Biochemist: How does a small helical binder grip a surface where exposed backbone and a few hydrophobic side chains lie among charges of both signs? That is the problem at this site on RsmD, a 16S rRNA guanine methyltransferase from Chloroflexota.

The target is: MAIRVTGGIHKGRRIGSPKGGPGIRPTTDRVKLAIFSIIGADAVQGKKVLDLFACTGALGIDAISRGAQSAYFVEKVQRNCSLIRDNLTRLGIGDLGMVEKSDCLKFLEREKEDFELVFLDPPFEEANWDKLMNSLGRERFIAQGGVVVAEHKASFVLEQSYGGINRFSEKRYGDSKVSFYEVVDG

The starting minibinder is: QVNYILLFIQDFEALMALLDYFFREGLEDDPEAREEFEDLYRDFQSRFRRYQREFRRQERRRRRR

Predicted starting complex, target first:
Amino acid sequence: MAIRVTGGIHKGRRIGSPKGGPGIRPTTDRVKLAIFSIIGADAVQGKKVLDLFACTGALGIDAISRGAQSAYFVEKVQRNCSLIRDNLTRLGIGDLGMVEKSDCLKFLEREKEDFELVFLDPPFEEANWDKLMNSLGRERFIAQGGVVVAEHKASFVLEQSYGGINRFSEKRYGDSKVSFYEVVDG
Amino acid sequence: QVNYILLFIQDFEALMALLDYFFREGLEDDPEAREEFEDLYRDFQSRFRRYQREFRRQERRRRRR
Repeated sequence: MAIRVTGGIHKGRRIGSPKGGPGIRPTTDRVKLAIFSIIGADAVQGKKVLDLFACTGALGIDAISRGAQSAYFVEKVQRNCSLIRDNLTRLGIGDLGMVEKSDCLKFLEREKEDFELVFLDPPFEEANWDKLMNSLGRERFIAQGGVVVAEHKASFVLEQSYGGINRFSEKRYGDSKVSFYEVVDG
Repeated sequence: QVNYILLFIQDFEALMALLDYFFREGLEDDPEAREEFEDLYRDFQSRFRRYQREFRRQERRRRRR
């Protein structure tokens, strides 16, 4: 399956992907197009992006292409980290992307970020959703006006709120669902 | 500071890209795809109205300074 940037100044450019087994499926073009239409350009333009469980970096790269200030990619598998770096270099955007090899929960526990757009696509069978979402919902972790996009199994029910973030939309795509959270001022 | 024309253009292009995807995939008459597009179009209209309000607010603050 070819993975392509779906919008912005790099639209149509190919992104390298792992030669995957049947359990590895990247987010489809339909879902990426829908995500960016739902959150709107003002959630992306000039914003600091966090791409958790980044795999190929497709969502963070698409966000950079659409005008994000920068993207921080967190991935625990070394091969995937190398792939993300290669993709950034191939597109000439290495200065806008930072790749950290880390467990995502450990990364989130460090409390150092003012991210404004977060993508979260953990492997369905291994996700500790409560810990992940509560970490993202902690006071002052995500910038005001920030958005969290969580891709999860359609049968799994995420909460309406986690600390300071509240769901404002959800869309189902077959066996998966994408849930959209925004930071509420409080 | 906020370039509302740029945001509008980017939102419009995102919506048109989804519509183009539906045409390429033969989904123009699929009821579920149509409903999805209509929902996103309403969201786009709401954002445009918000951009207009925010732009007017931004101009009022600029003129008072």

Structural biologist: Every structure and binding outcome here is predicted by computer, not measured. Each design is compared with the best so far, the reference.

Biochemist: What happens with histidine in place of the binder's Arg47?

Structural biologist: It scores far below the reference. From helix 2, arginine hydrogen-bonds to the backbone of target Ser37 and rests against Gly40. The variant has no reliable binding pose, so the cause is uncertain.

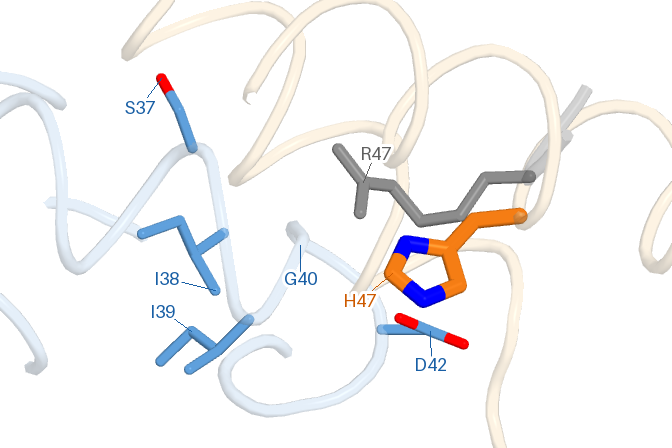
Histidine in place of Arg47, overlaid on the reference pose near target Ser37 to Gly40, with the old side chain gray, the new orange and target residues blue. Dashes in these pictures mark polar contacts in a single prediction; a bond that most other predictions lack is treated as absent in the text.

Biochemist: And glutamate in place of Leu7, aspartate in place of Tyr21, methionine in place of Glu36 and serine in place of Leu40?

Structural biologist: The calculation strongly disfavors them, yielding no dependable pose. In the reference, Leu7 touches target Ala41, Asp42 and Gln45; Tyr21 meets target Arg30 and Leu33; and Leu40 covers target Ser37 and Ile38. Glu36 pairs with target Arg30 and hydrogen-bonds to Tyr173. Packing and charge pairing probably both suffer, but no replacement can be singled out.

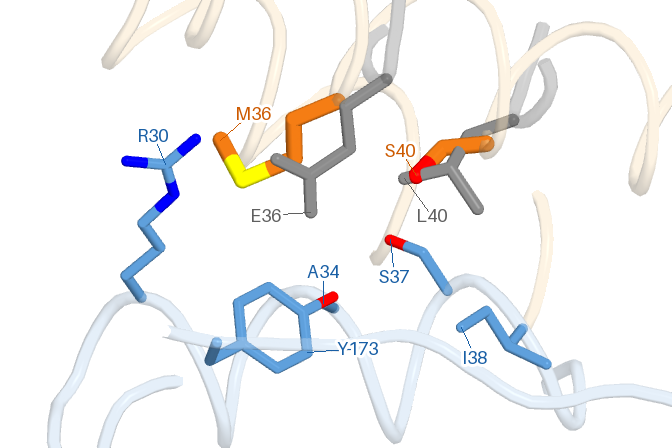
Methionine in place of Glu36 and serine in place of Leu40, overlaid near target Arg30, Ser37, Ile38 and Tyr173.

Biochemist: What about threonine in place of Leu7?

Structural biologist: That is computed to be very unfavorable. This helix 1 position still reaches target Ala41 and Asp42 but loses Gln45, and binder Asp11 stops packing against Ala41. Threonine may be too short and polar here.

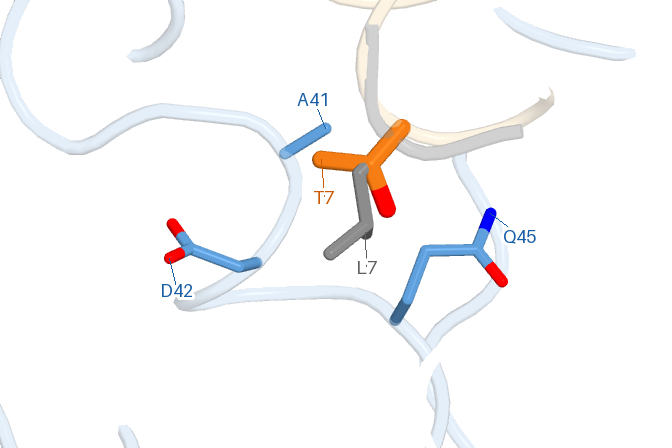
Threonine in place of Leu7, beside target Ala41, Asp42 and Gln45.

Biochemist: Isoleucine in place of Phe22?

Structural biologist: It scores below the reference. The helix 1 ring lies against target Arg30, whereas isoleucine finds no lasting contact, and binder Arg47 loses its bond to target Ser37. A flat aromatic face probably suits Arg30 better.

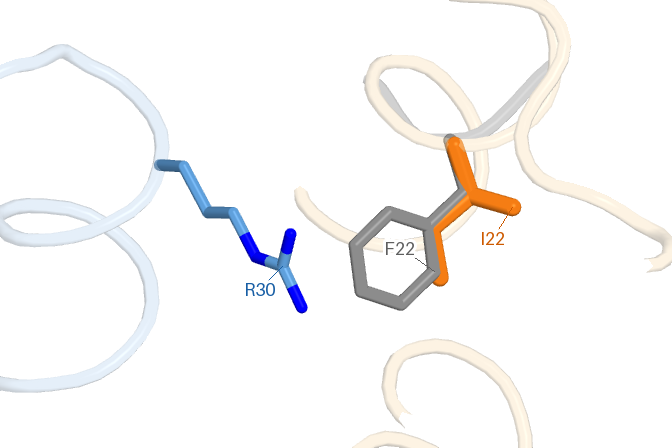
Isoleucine in place of Phe22, with target Arg30.

Biochemist: Leucine in place of Ala33?

Structural biologist: The calculation disfavors it. Either side chain at this helix 2 position only grazes target Arg30, so the contacts don't explain why.

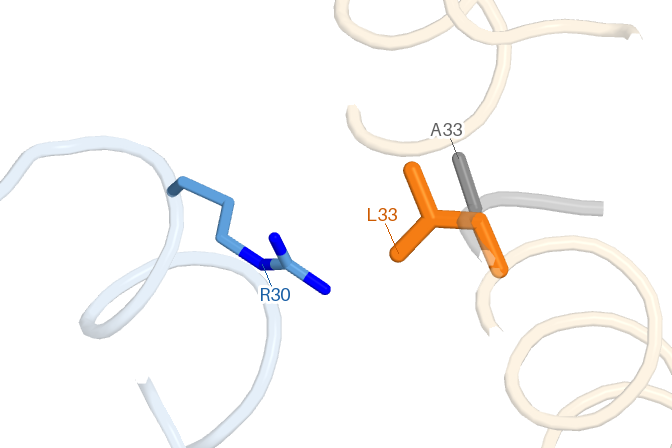
Leucine in place of Ala33, with target Arg30.

Biochemist: Suppose we combine alanine in place of Leu6, histidine in place of Gln10, glutamate in place of Leu15 and lysine in place of Ala33?

Structural biologist: That design falls far below the reference and cannot be placed confidently. Originally, Leu6 leans on target Gln45, while Gln10 touches target Ala41 and hydrogen-bonds to Gln45 and the Arg66 backbone. Leu15 and Ala33 merely brush target Ser37 and Arg30, respectively. The individual effects can't be separated.

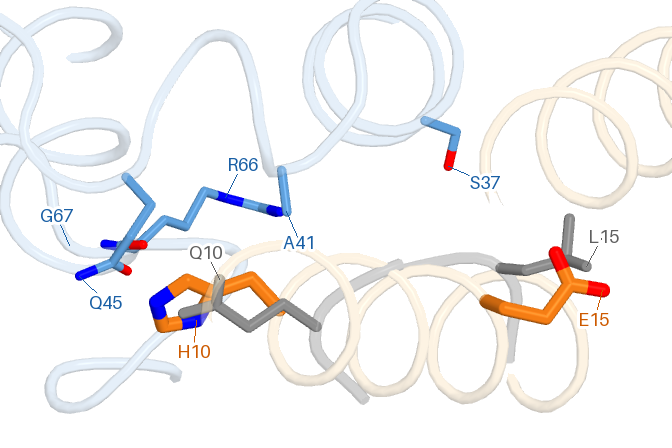
Histidine in place of Gln10 and glutamate in place of Leu15, overlaid near target Ser37, Ala41, Gln45 and Arg66.

Biochemist: How does tryptophan in place of Tyr21 fare?

Structural biologist: It is heavily disfavored. This helix 1 position keeps target Arg30 but loses Leu33, which binder Ala17 now touches, and binder Tyr51 leaves target Asp42. The bulkier ring may shift the binder's seating.

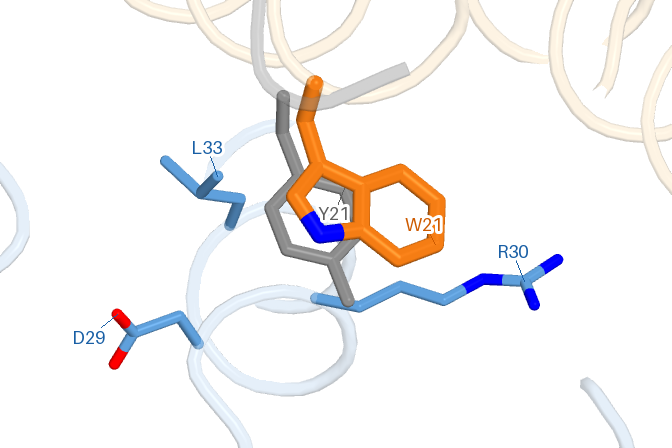
Tryptophan in place of Tyr21, near target Asp29, Arg30 and Leu33.

Biochemist: Take glycine in place of Ala14, tyrosine in place of Leu18, leucine in place of Ala33 and proline in place of Arg47.

Structural biologist: The set is computed to be highly unfavorable, with no trustworthy pose. The first three positions start with only faint target contact, but Arg47 supplies a hydrogen bond to target Ser37 that proline cannot. Glycine and proline also tend to destabilize helices, which may contribute.

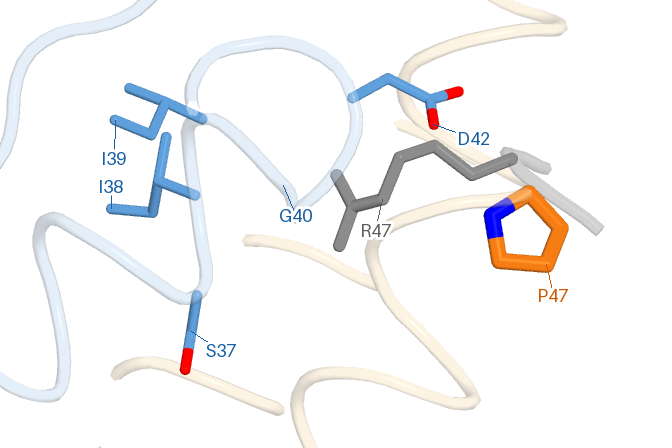
Proline in place of Arg47, with target Ser37 to Gly40 and Asp42.

Biochemist: And isoleucine in place of Leu7?

Structural biologist: It scores below the reference, still the starting design. Its own contacts persist, but binder Gln10 loses its bond to target Arg66, and binder Asp11 its packing on target Ala41. Like threonine, isoleucine branches near the backbone, a shape that may fit poorly here.

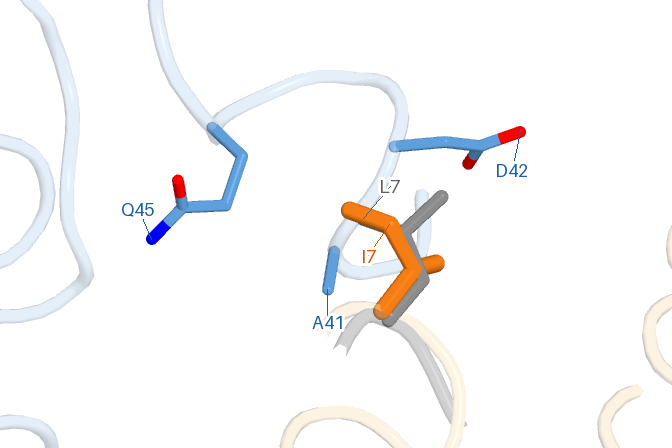
Isoleucine in place of Leu7, beside target Ala41, Asp42 and Gln45.

Biochemist: Aspartate in place of Ala17?

Structural biologist: This is favored by the calculation and becomes the reference. Alanine, on helix 1, hardly reaches target Lys11 and Leu33. Aspartate settles against Lys11 and forms a salt bridge, which apparently outweighs the lost packing of binder Tyr51 on target Asp42.

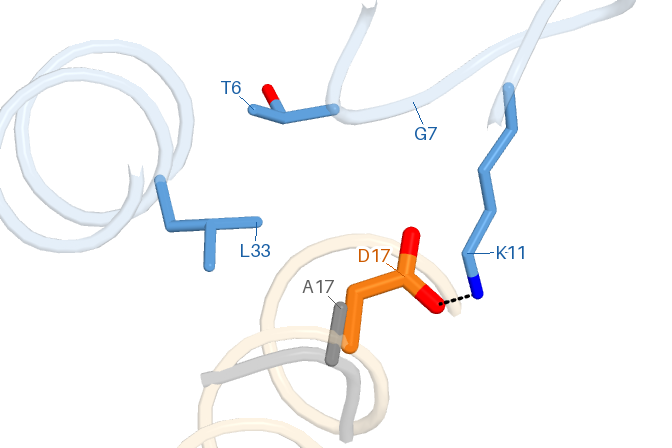
Aspartate in place of Ala17, near target Thr6, Gly7, Lys11 and Leu33.

Biochemist: With Asp17 kept, what does histidine in place of Arg47 do?

Structural biologist: It is strongly disfavored again. Here arginine bonds to the backbone of target Ile38 and touches Gly40. The variant gives no convincing pose to compare.

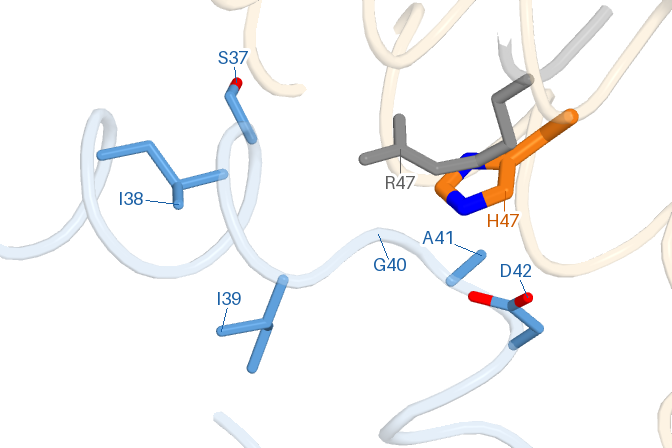
Histidine in place of Arg47, overlaid near target Ser37 to Asp42.

Biochemist: Glycine in place of the binder's Asp29?

Structural biologist: It scores about level, so the reference stands. Neither residue in this loop engages the target steadily, and binder Glu36 loses its packing on target Tyr173 without evident cost.

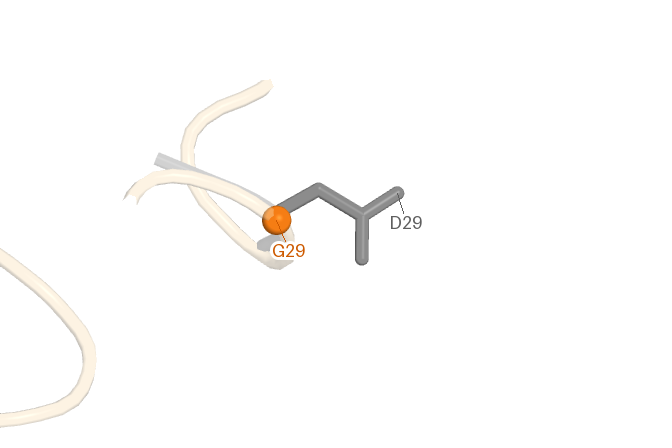
Glycine in place of binder Asp29, with no target residue near enough to draw.

Biochemist: Glutamate in place of Tyr21?

Structural biologist: That is computed to be unfavorable. Tyrosine here touches target Asp29, Arg30 and Leu33. Glutamate keeps Arg30 and Leu33 but brings negative charge close to Asp29, a likely penalty. Binder Glu25 gains a salt bridge to Arg30, while Asp17 trades packing on target Lys11 for Leu33, and binder Glu36 stops packing on target Tyr173.

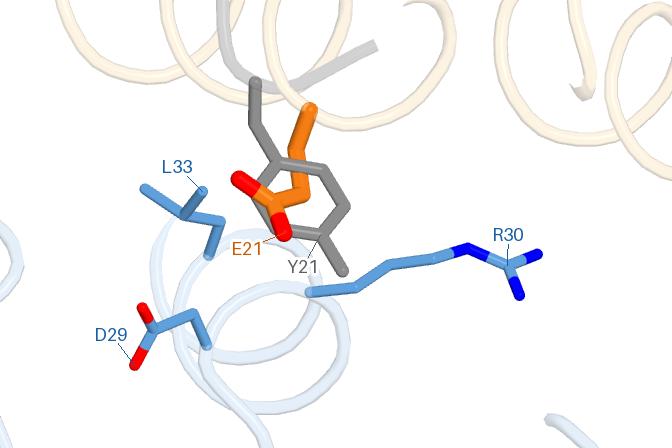
Glutamate in place of Tyr21, near target Asp29, Arg30 and Leu33.

Biochemist: Phenylalanine in place of Gln10?

Structural biologist: The calculation is essentially indifferent, and glutamine stays. Its contact with target Ala41 and hydrogen bond to Gln45 give way to ring packing on Gln45, which may compensate. Binder Asp11 also loses its packing on Ala41.

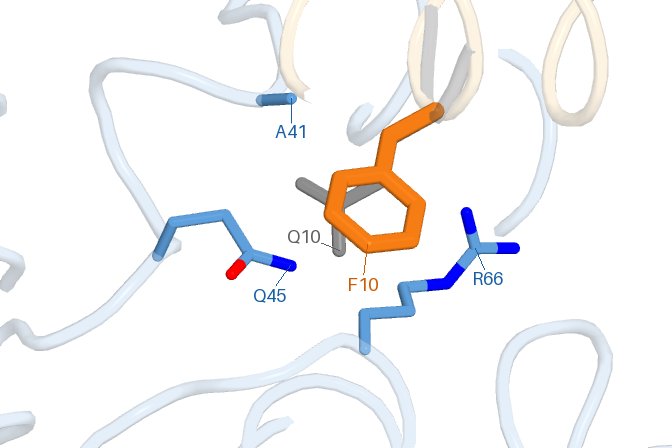
Phenylalanine in place of Gln10, near target Ala41, Gln45 and Arg66.

Biochemist: What about arginine in place of Ile9, glutamate in place of Asp20, glutamate in place of Pro31 and histidine in place of Arg47?

Structural biologist: Together they score above the reference and are all carried forward. Glu20, longer than the unengaged aspartate, forms a salt bridge from helix 1 to target Lys11. His47 keeps arginine's contacts and adds hydrogen bonds to the backbone of target Ser37 and Gly40. Binder Tyr51 regains target Asp42 and bonds to its backbone, while Phe22 and Leu40 lose target Arg30 and Ser37, respectively. Positions 9 and 31 make no stable target contact before or after. Since histidine alone is strongly disfavored, its fit seems to depend on the accompanying replacements, and none earns sole credit.

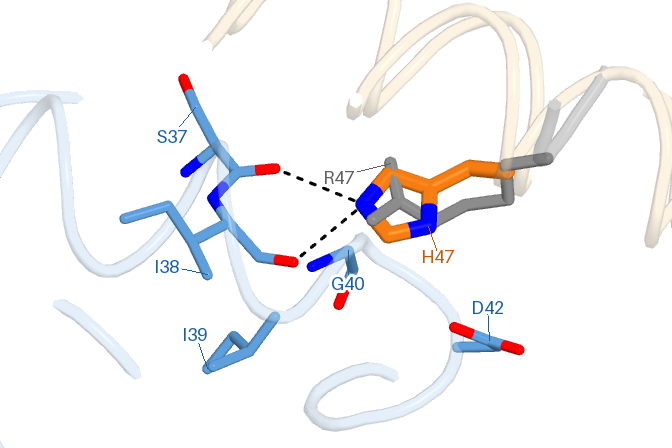
Histidine in place of Arg47, with target Ser37 to Gly40 and Asp42.

Biochemist: And phenylalanine in place of Leu18?

Structural biologist: It is computed to be favorable and is kept. From helix 1, leucine skims target Leu33 and Ser37, and phenylalanine just as lightly meets Arg30, Leu33 and Ala34. Binder Leu40 regains target Ser37, so the benefit may be indirect.

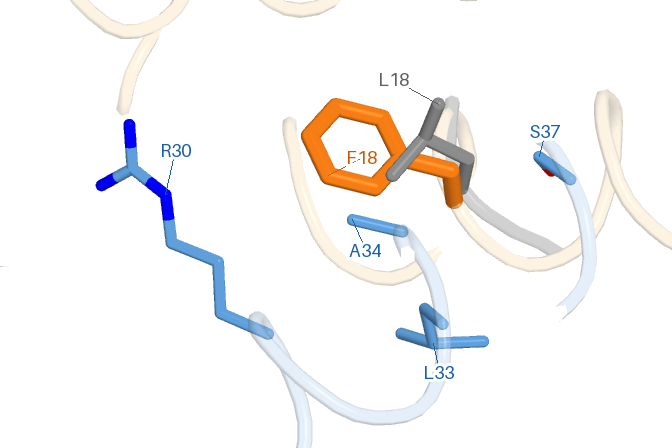
Phenylalanine in place of Leu18, near target Arg30, Leu33, Ala34 and Ser37.

Biochemist: Which design is best overall?

Structural biologist: That one, carrying Arg9, Asp17, Phe18, Glu20, Glu31 and His47. It scores far above the start, with a confidently predicted interface.

Its sequence is: QVNYILLFRQDFEALMDFLEYFFREGLEDDEEAREEFEDLYRDFQSHFRRYQREFRRQERRRRRR

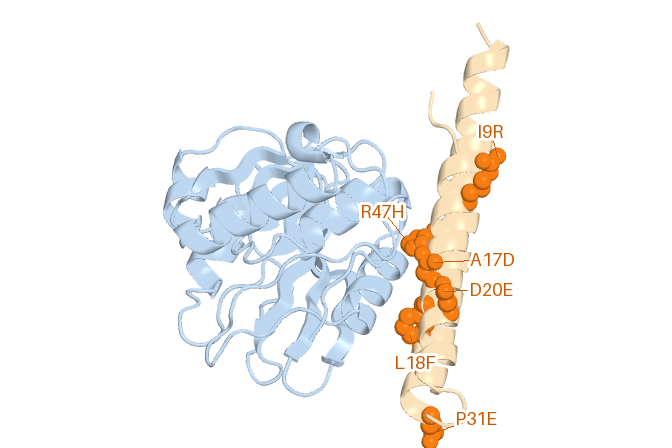
The final complex, with the target pale blue, the binder pale orange and side chains that differ from the start as orange spheres.

Biochemist: So what does this target want from a binder?

Structural biologist: The predictions favor complementary charges: acids at binder positions 17 and 20 for target Lys11, at 36 for Arg30 and at 39 for Lys171, with arginine at 50 for Asp42. For packing, the best design keeps leucines at 6 and 7 by target Gln45, leucine at 40 on Ala34, Ser37 and Ile38, and tyrosine at 21 across Asp29, Arg30 and Leu33. Exposed target backbone takes hydrogen bonds from binder Gln10, Asp11, His47 and Tyr51, though position 10 tolerates phenylalanine. Several of these roles rest on modelled contacts alone. Phenylalanine is also preferred over leucine at 18 and over isoleucine at 22.

The calculations argue against threonine or isoleucine at 7, tryptophan or glutamate at 21, leucine at 33, and histidine at 47 introduced on its own.